Researcher: The target is UPF0147 protein EF806_02545, from Euryarchaeota. Which part of its surface does the binder cover?

Modeller: Mostly the faces of several helices, plus a short loop stretch near the end of the chain. The patch has greasy spots, one exposed tryptophan and many glutamates. The poses and the rankings here all come from computation, and no experiment stands behind them.

Researcher: These are the two chains, each numbered straight along the sequence as shown. The binder is a nanobody.

Target: MMSTKEETIRECVDIIEKIIADASVPKNIRRVVGEVRSNILDESKDIPMRATMAISLLEEISSDSNMPLPTRTKIWEVISLLETISVD

Starting design: EVQLVESGGGLVQAGGSLRLSCAASGFISSKYASYWYRQAPGKEREWVAAILVRGTTKYADSVKGRFTISRDNSKNTVYLQMNSLKPEDTAVYYCNVLAIIRSGRVEHYWGQGTQVTVSS

Modeller: The starting design is the first current lead. Each mutant is built on the current lead and replaces it only if it is predicted to be better. At the outset, binder Tyr35, Trp47, Ala50, Leu52 and Lys58 gather around target Trp76, while CDR3 runs along target Glu77, Ser80 and Leu81 towards Glu7.

Researcher: Take L98E first, in CDR3. What does this substitution do?

Modeller: It is predicted to be very harmful. Binder Leu98 packs against target Glu77 and Ser80, but the mutant's own pose is too uncertain to read. Glutamate puts a negative charge beside Glu77, so repulsion is a plausible cause.

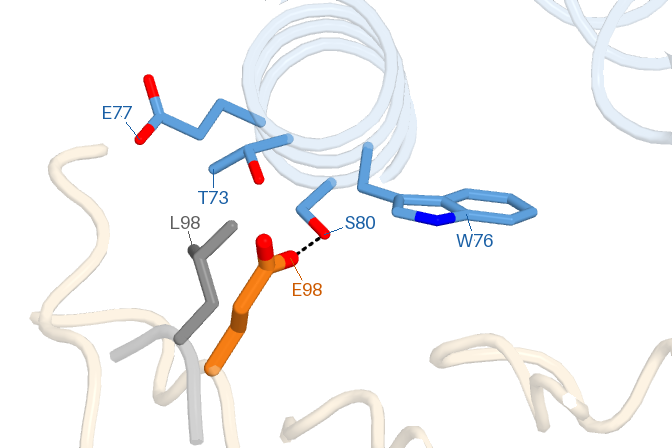
Close-up of L98E, with the old side chain in gray, the new one in orange and target residues Thr73, Trp76, Glu77 and Ser80 in blue. Dashes in these pictures mark polar contacts in a single prediction; the text follows the consensus of the predictions, so the two can differ.

Researcher: What about the opposite charge, with a CDR2 change alongside: R54N/L98R?

Modeller: This mutant is a much poorer predicted binder. Arg54 starts out packed on target Glu83 and Val87 and hydrogen-bonded to Ser86; asparagine is shorter and uncharged, which may cost some of that. The new contacts can't be modelled reliably, and the pair leaves the blame unassigned.

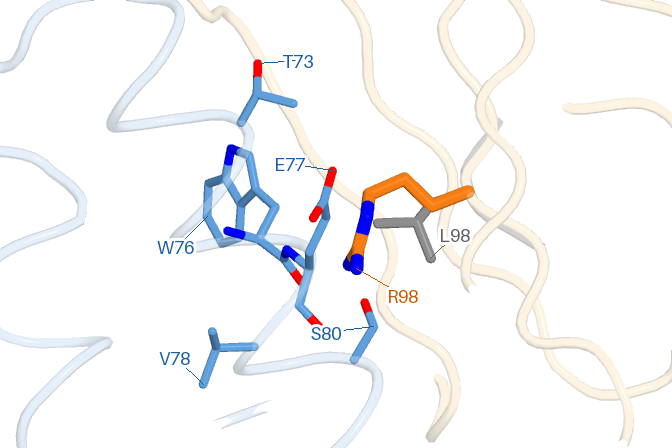
Close-up of L98R, laid onto the earlier design's pose, near target Trp76, Glu77 and Ser80.

Researcher: And L98H/R105F, both in CDR3?

Modeller: It underperforms the current lead in silico, though by less than the previous two. Arg105 only grazes target Leu81, whereas Leu98 has real packing to lose, and histidine is more polar than leucine. That points towards position 98 without proving it, since no trustworthy pose emerges.

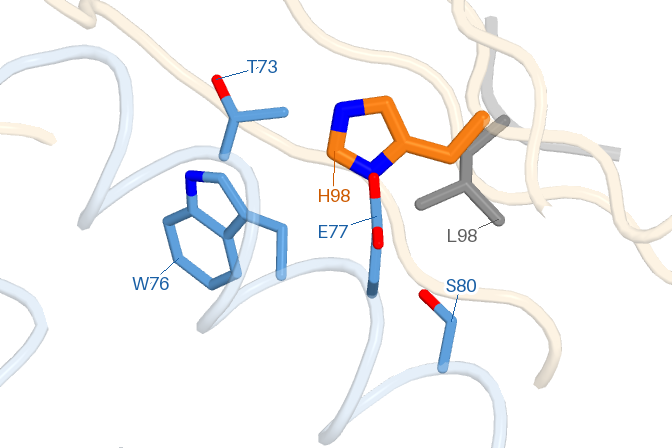
Close-up of L98H, laid onto the earlier design's pose, near target Trp76, Glu77 and Ser80.

Researcher: Then R105Q alone?

Modeller: It is predicted to be harmless, with no real change, so the current lead stays. Gln105 grazes target Leu81 just as Arg105 does. With so little contact at stake, losing the charge probably matters little.

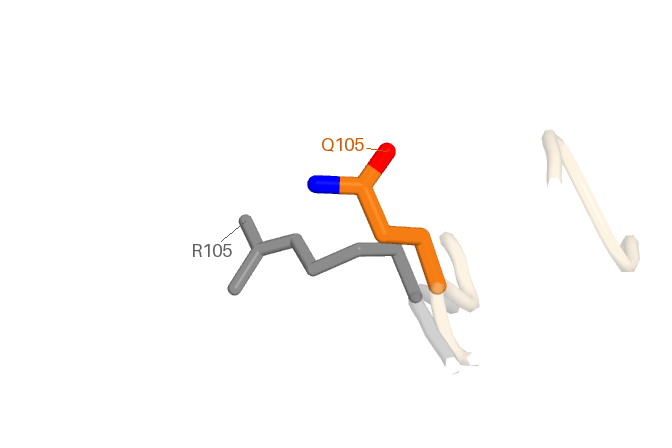
Close-up of R105Q, with no target residue near enough to be drawn.

Researcher: Next is Y35N/L98V, which joins CDR1 to CDR3.

Modeller: It is predicted to bind much more weakly. Tyr35 packs on target Trp76 and hydrogen-bonds to Ser80. Asparagine has no aromatic ring to lay against the tryptophan, a likely loss, and valine is smaller than leucine. The two effects can't be separated, and the mutant's placement is unclear.

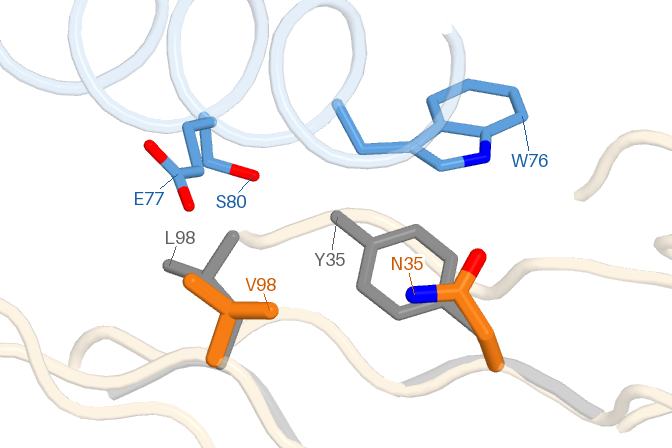
Close-up of L98V and Y35N, laid onto the earlier design's pose, near target Trp76, Glu77 and Ser80.

Researcher: K58R, in CDR2, keeps the positive charge. Does that suffice?

Modeller: No, it is predicted to be very harmful. Lys58 forms a salt bridge with target Glu59 and packs on Trp76. Arginine could in principle pair with Glu59 too, so its bulkier head group may fit poorly here. Without a dependable pose, that remains a guess.

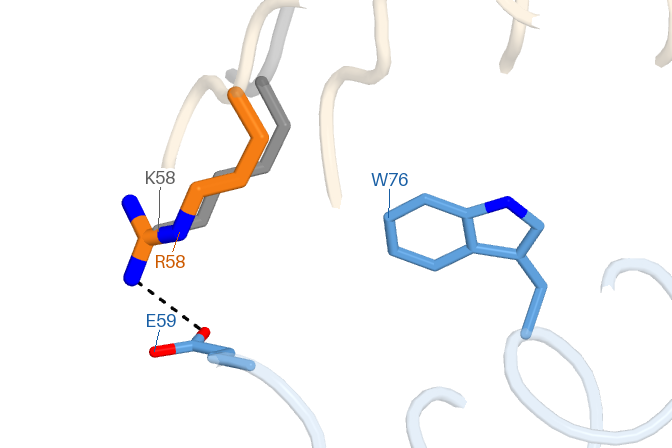
Close-up of K58R, near target Glu59 and Trp76.

Researcher: Back to CDR3 with an aromatic: L98Y?

Modeller: This is a far poorer predicted binder than the current lead. Tyrosine is much larger than leucine, and the space against target Glu77 and Ser80 may not admit it. Where the ring would go is not predicted with confidence.

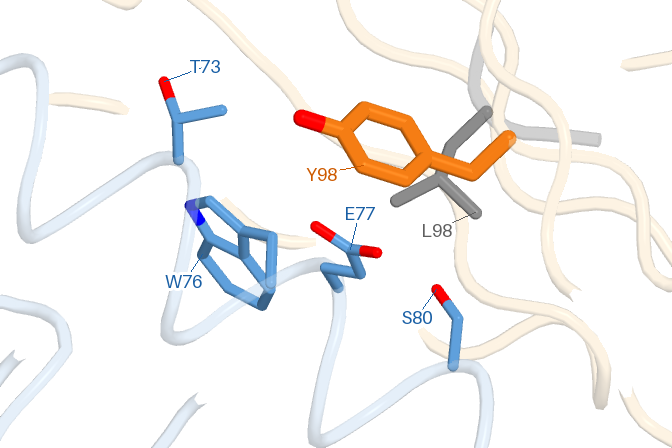
Close-up of L98Y, near target Thr73, Trp76, Glu77 and Ser80.

Researcher: Further along CDR3, S103T/G104D?

Modeller: The mutant falls far behind in silico. Ser103 hydrogen-bonds to the backbone of target Thr4 and to Glu7, while Gly104 lies lightly against Glu7, Thr8, Glu11 and Leu81. Aspartate brings a negative charge close to two glutamates, which probably repel it. Its final position is uncertain, and the pair doesn't isolate either change.

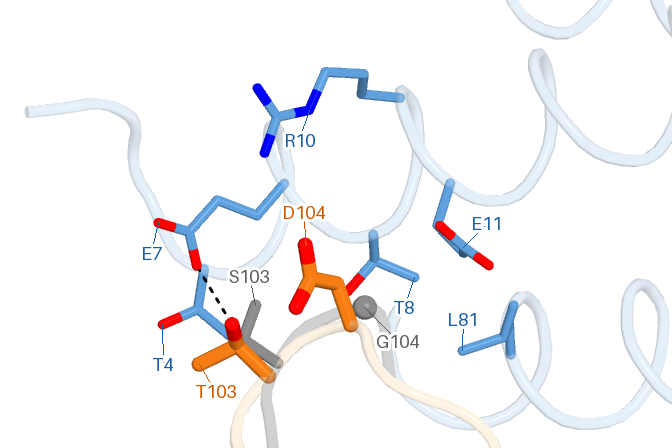
Close-up of S103T and G104D, near target Thr4, Glu7, Thr8 and Glu11.

Researcher: What of R54K/S103G, one in CDR2 and one in CDR3?

Modeller: It is predicted to be strongly harmful. Lys54 keeps Arg54's charge near target Glu83, Ser86 and Val87. Gly103 has no side chain, so it can't make the serine's side-chain hydrogen bonds to Thr4 and Glu7. That may contribute, but the share of each substitution is unknown and the pose is unreliable.

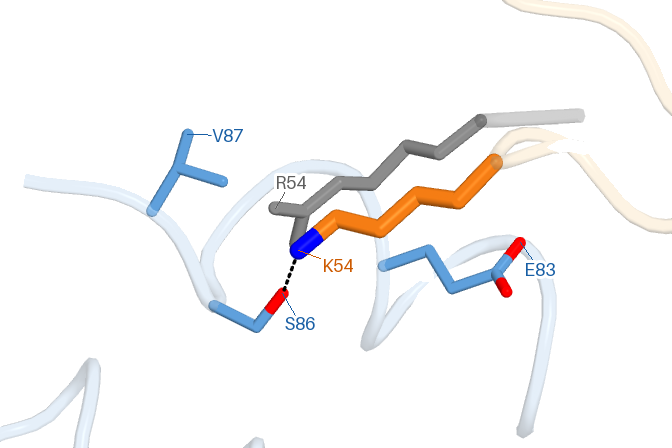
Close-up of R54K, near target Glu83, Ser86 and Val87.

Researcher: A small change in CDR2, then: V53I.

Modeller: It outperforms the current lead in silico and becomes the new one. The listed contacts don't explain why: Ile53, like Val53, packs on target Ser80 and Glu83 and keeps its backbone hydrogen bond to Glu83. The slightly larger greasy side chain may simply fill the space better.

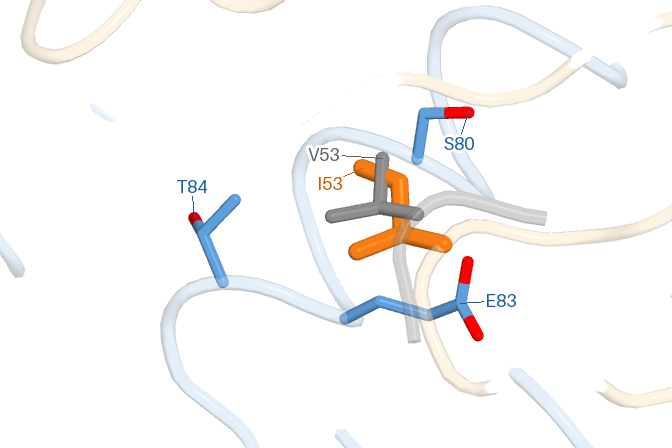
Close-up of V53I, near target Ser80, Glu83 and Thr84.

Researcher: With Ile53 in place, S103T/R105K in CDR3?

Modeller: This is a better predicted binder, and both substitutions carry forward. Thr103 gives up the serine's hydrogen bonds but packs on target Thr4 and Glu7. Lys105 lightly touches Glu11 as well as Leu81, and its positive charge may suit that acidic neighborhood. Oddly, Tyr35 loses its hydrogen bond to Ser80, so the gain isn't fully explained, nor can it be credited to one change.

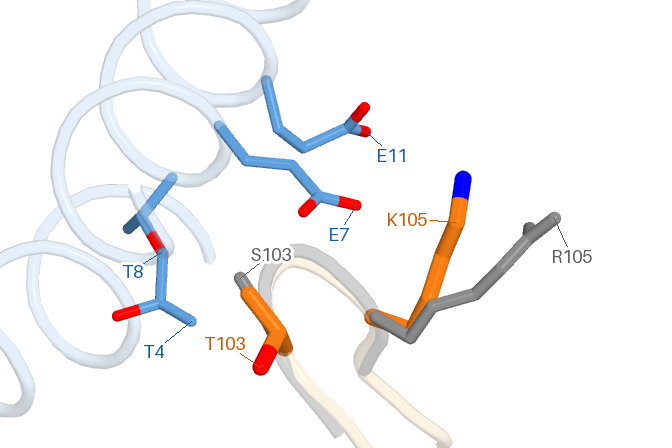
Close-up of S103T and R105K, near target Thr4, Glu7, Thr8 and Glu11.

Researcher: Y35I/L52R puts a charge into CDR2. How does it do?

Modeller: It is predicted to bind more weakly, despite new salt bridges. Arg52 pairs with target Glu59 and Glu83, and Arg54 with Asp88. Ile35 still packs on Trp76, but Ile53 no longer packs on Glu83, nor Val106 on Glu77. The added charge pairs perhaps don't repay the disturbed packing; which substitution is at fault stays open.

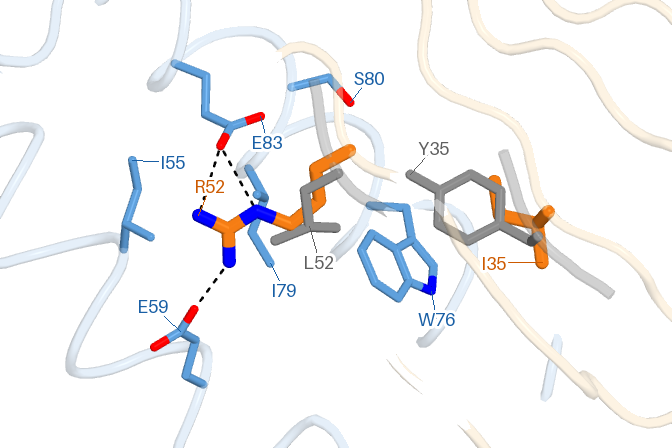
Close-up of L52R and Y35I, near target Glu59, Trp76, Ile79 and Glu83.

Researcher: Keeping position 52 greasy, L52I/T103R?

Modeller: The mutant is a much poorer predicted binder. Leu52 packs on target Trp76 and Ile79; Ile52 packs on Glu83 instead. Arg103 only skims Glu7, where Thr103 packs on both Thr4 and Glu7. Tyr35 regains its hydrogen bond to Ser80, yet that evidently doesn't compensate. Lost packing at both sites is the likeliest reason, with no way to divide it.

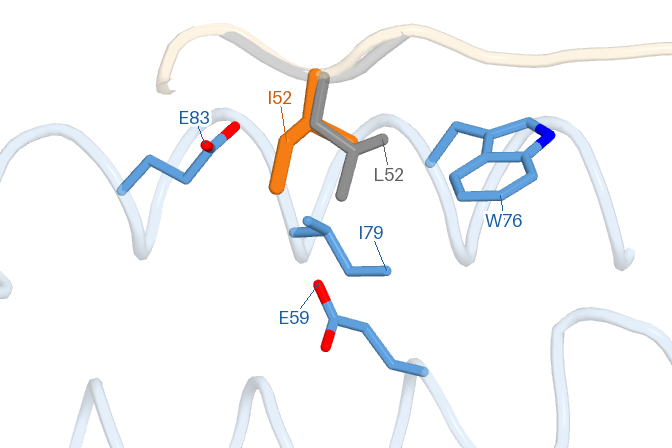
Close-up of L52I, near target Glu59, Trp76, Ile79 and Glu83.

Researcher: I53R/K58S, both in CDR2?

Modeller: It is predicted to be severely harmful. Arg53 keeps the backbone hydrogen bond to target Glu83 and adds one from its side chain to Glu83's backbone, but no longer packs on Ser80. Ser58 is short and uncharged, so the salt bridge to Glu59 goes, a probable cost. The two changes remain entangled.

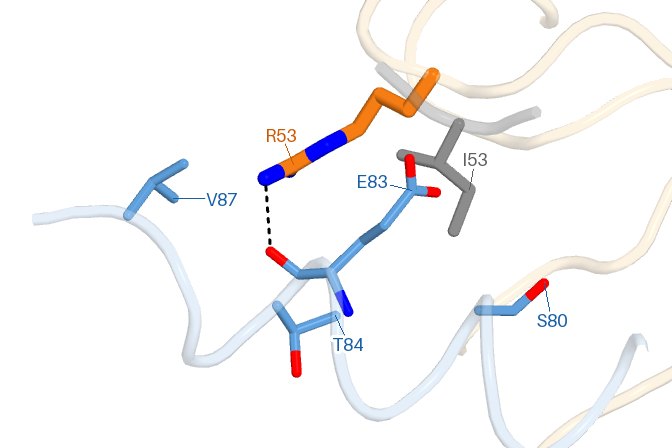
Close-up of I53R, near target Ser80, Glu83, Thr84 and Val87.

Researcher: Now I100Y/T103K in CDR3.

Modeller: This one ranks far below the current lead in silico. Ile100 packs on target Ser80, Leu81 and Thr84, while Tyr100 keeps only Thr84. Lys103 merely brushes Thr4 and Glu7. The larger, more polar tyrosine probably fits the greasy spot at Leu81 less well, though the lysine may share the blame.

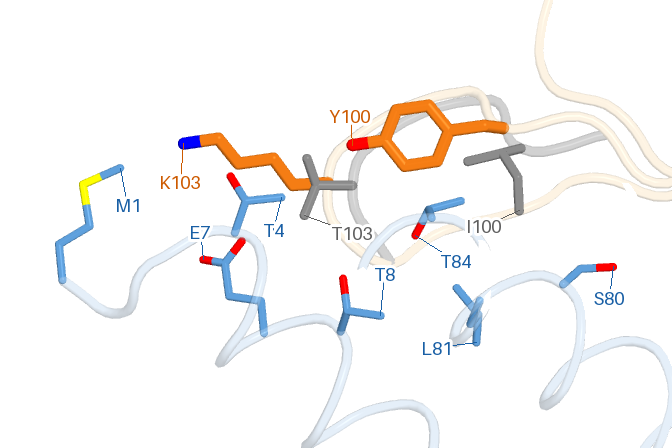
Close-up of I100Y and T103K, near target Glu7, Ser80, Leu81 and Thr84.

Researcher: Y35V alone, so that CDR1 is tested by itself?

Modeller: It is predicted to be harmful, plainly but not drastically. Val35 still packs on target Trp76, yet it is smaller and lacks the aromatic ring, so it probably covers the tryptophan less well. Val106 also stops packing on Glu77, and His108 on Thr73.

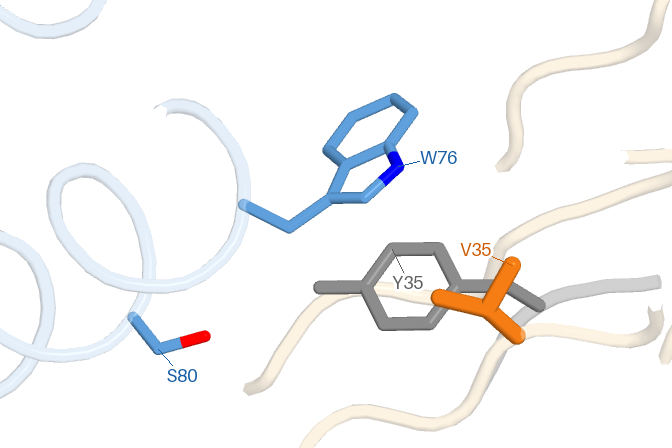
Close-up of Y35V, near target Trp76 and Ser80.

Researcher: And Y35L/I53R?

Modeller: It is predicted to bind far more weakly. Leu35 still packs on target Trp76, and Arg53 holds the backbone hydrogen bond to Glu83 but loses Ser80. Leu98 also stops packing on Glu77. Trading a greasy side chain for a charged one at 53 may hurt, but the change at 35 is mixed in.

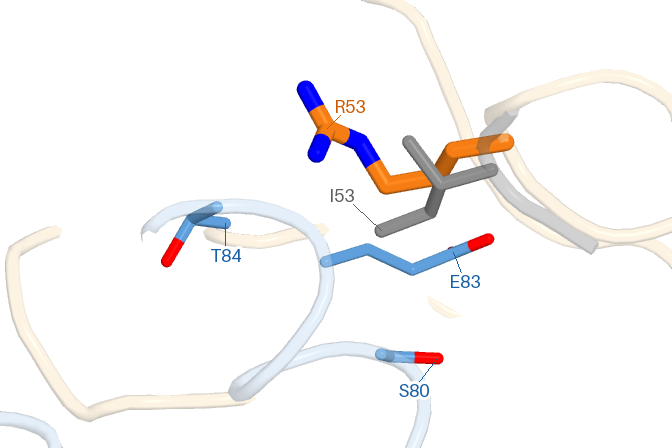
Close-up of I53R, near target Ser80, Glu83 and Thr84.

Researcher: Does I53H/G104H, in CDR2 and CDR3, fare differently?

Modeller: The mutant is a much poorer predicted binder. His104 gains packing on target Thr4 and a hydrogen bond to Thr8, but Thr103 loses its packing on Thr4 and Glu7, perhaps crowded out by the bulkier neighbor. His53 keeps Glu83 but not Ser80. Neither histidine can be judged separately.

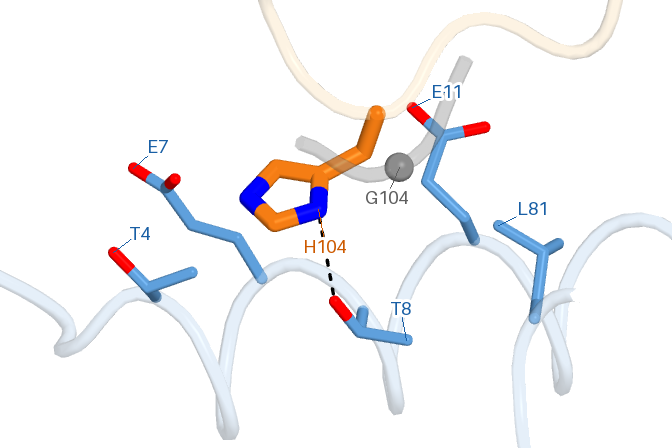
Close-up of G104H, near target Thr4, Glu7, Thr8 and Glu11.

Researcher: And A33S/T103K, in CDR1 and CDR3?

Modeller: It outperforms the current lead in silico and takes its place. Ser33 hydrogen-bonds to target Ser80, which Ala33 only grazes, and Tyr35 recovers its own bond there. Lys103 packs on Glu7, though not on Thr4. The added polar contact at Ser80 is a reasonable explanation, but the pair doesn't show which substitution helps.

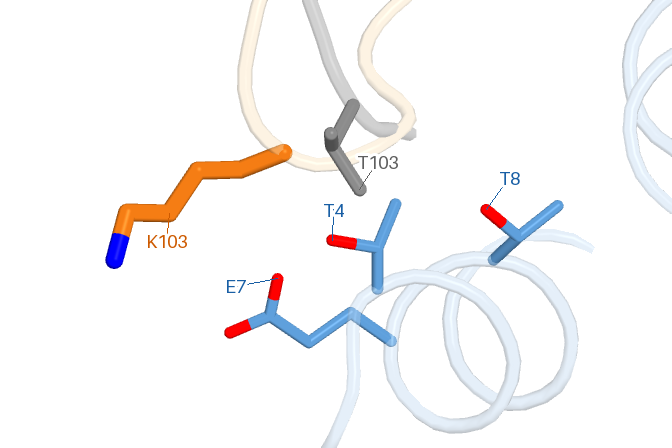
Close-up of T103K, near target Thr4, Glu7 and Thr8.

Researcher: Which design leads overall?

Modeller: This last mutant, carrying A33S/V53I/S103K/R105K relative to the start. It is a far better predicted binder than the starting design, and its modelled interface is confident.

Final design: EVQLVESGGGLVQAGGSLRLSCAASGFISSKYSSYWYRQAPGKEREWVAAILIRGTTKYADSVKGRFTISRDNSKNTVYLQMNSLKPEDTAVYYCNVLAIIRKGKVEHYWGQGTQVTVSS

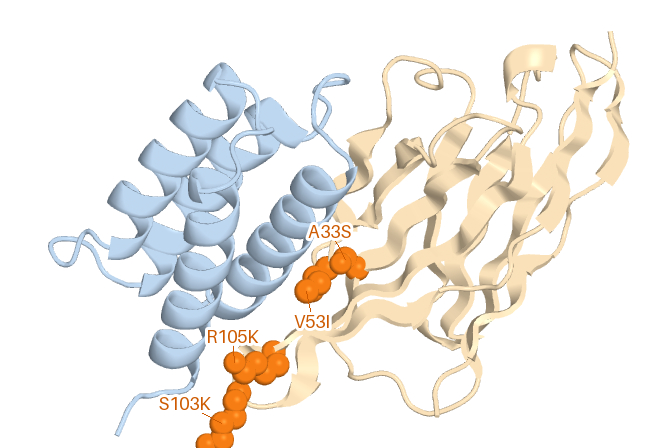
The whole final complex, with the target in pale blue, the binder in pale orange and the side chains that differ from the start as orange spheres.

Researcher: So what does this target want from a binder?

Modeller: Around target Trp76, the predictions favor tyrosine at 35: valine alone is weaker, and asparagine, isoleucine and leucine appear only in losing pairs. They favor leucine at 52, though its replacements were never tested alone, and lysine at 58, where even arginine fails.

Researcher: And along the helix from Glu77 to Thr84?

Modeller: Leucine at 98 is the firmest preference, since glutamate and tyrosine each fail alone and every other replacement sits in a losing pair. Isoleucine suits 53 better than valine; arginine and histidine there come only in losing pairs. Isoleucine at 100 also looks worth keeping, on thinner evidence, as does arginine at 54.

Researcher: What about the acidic end, near Glu7 and Glu11?

Modeller: Lysine at 105 is favored, and the final model shows it in a salt bridge with Glu11, but glutamine matches arginine there, so the site is forgiving. Position 103 depends on its partners: lysine appears in both a losing and a winning pair. Glycine at 104 seems best left alone, as aspartate and histidine both accompany large losses.

Researcher: And what should a designer avoid?

Modeller: The predictions speak against negative charge beside the target's glutamates, and against swapping greasy contacts for charged ones, even when new salt bridges form. They also warn against assuming that a similar side chain will do: K58R keeps the charge and still fails.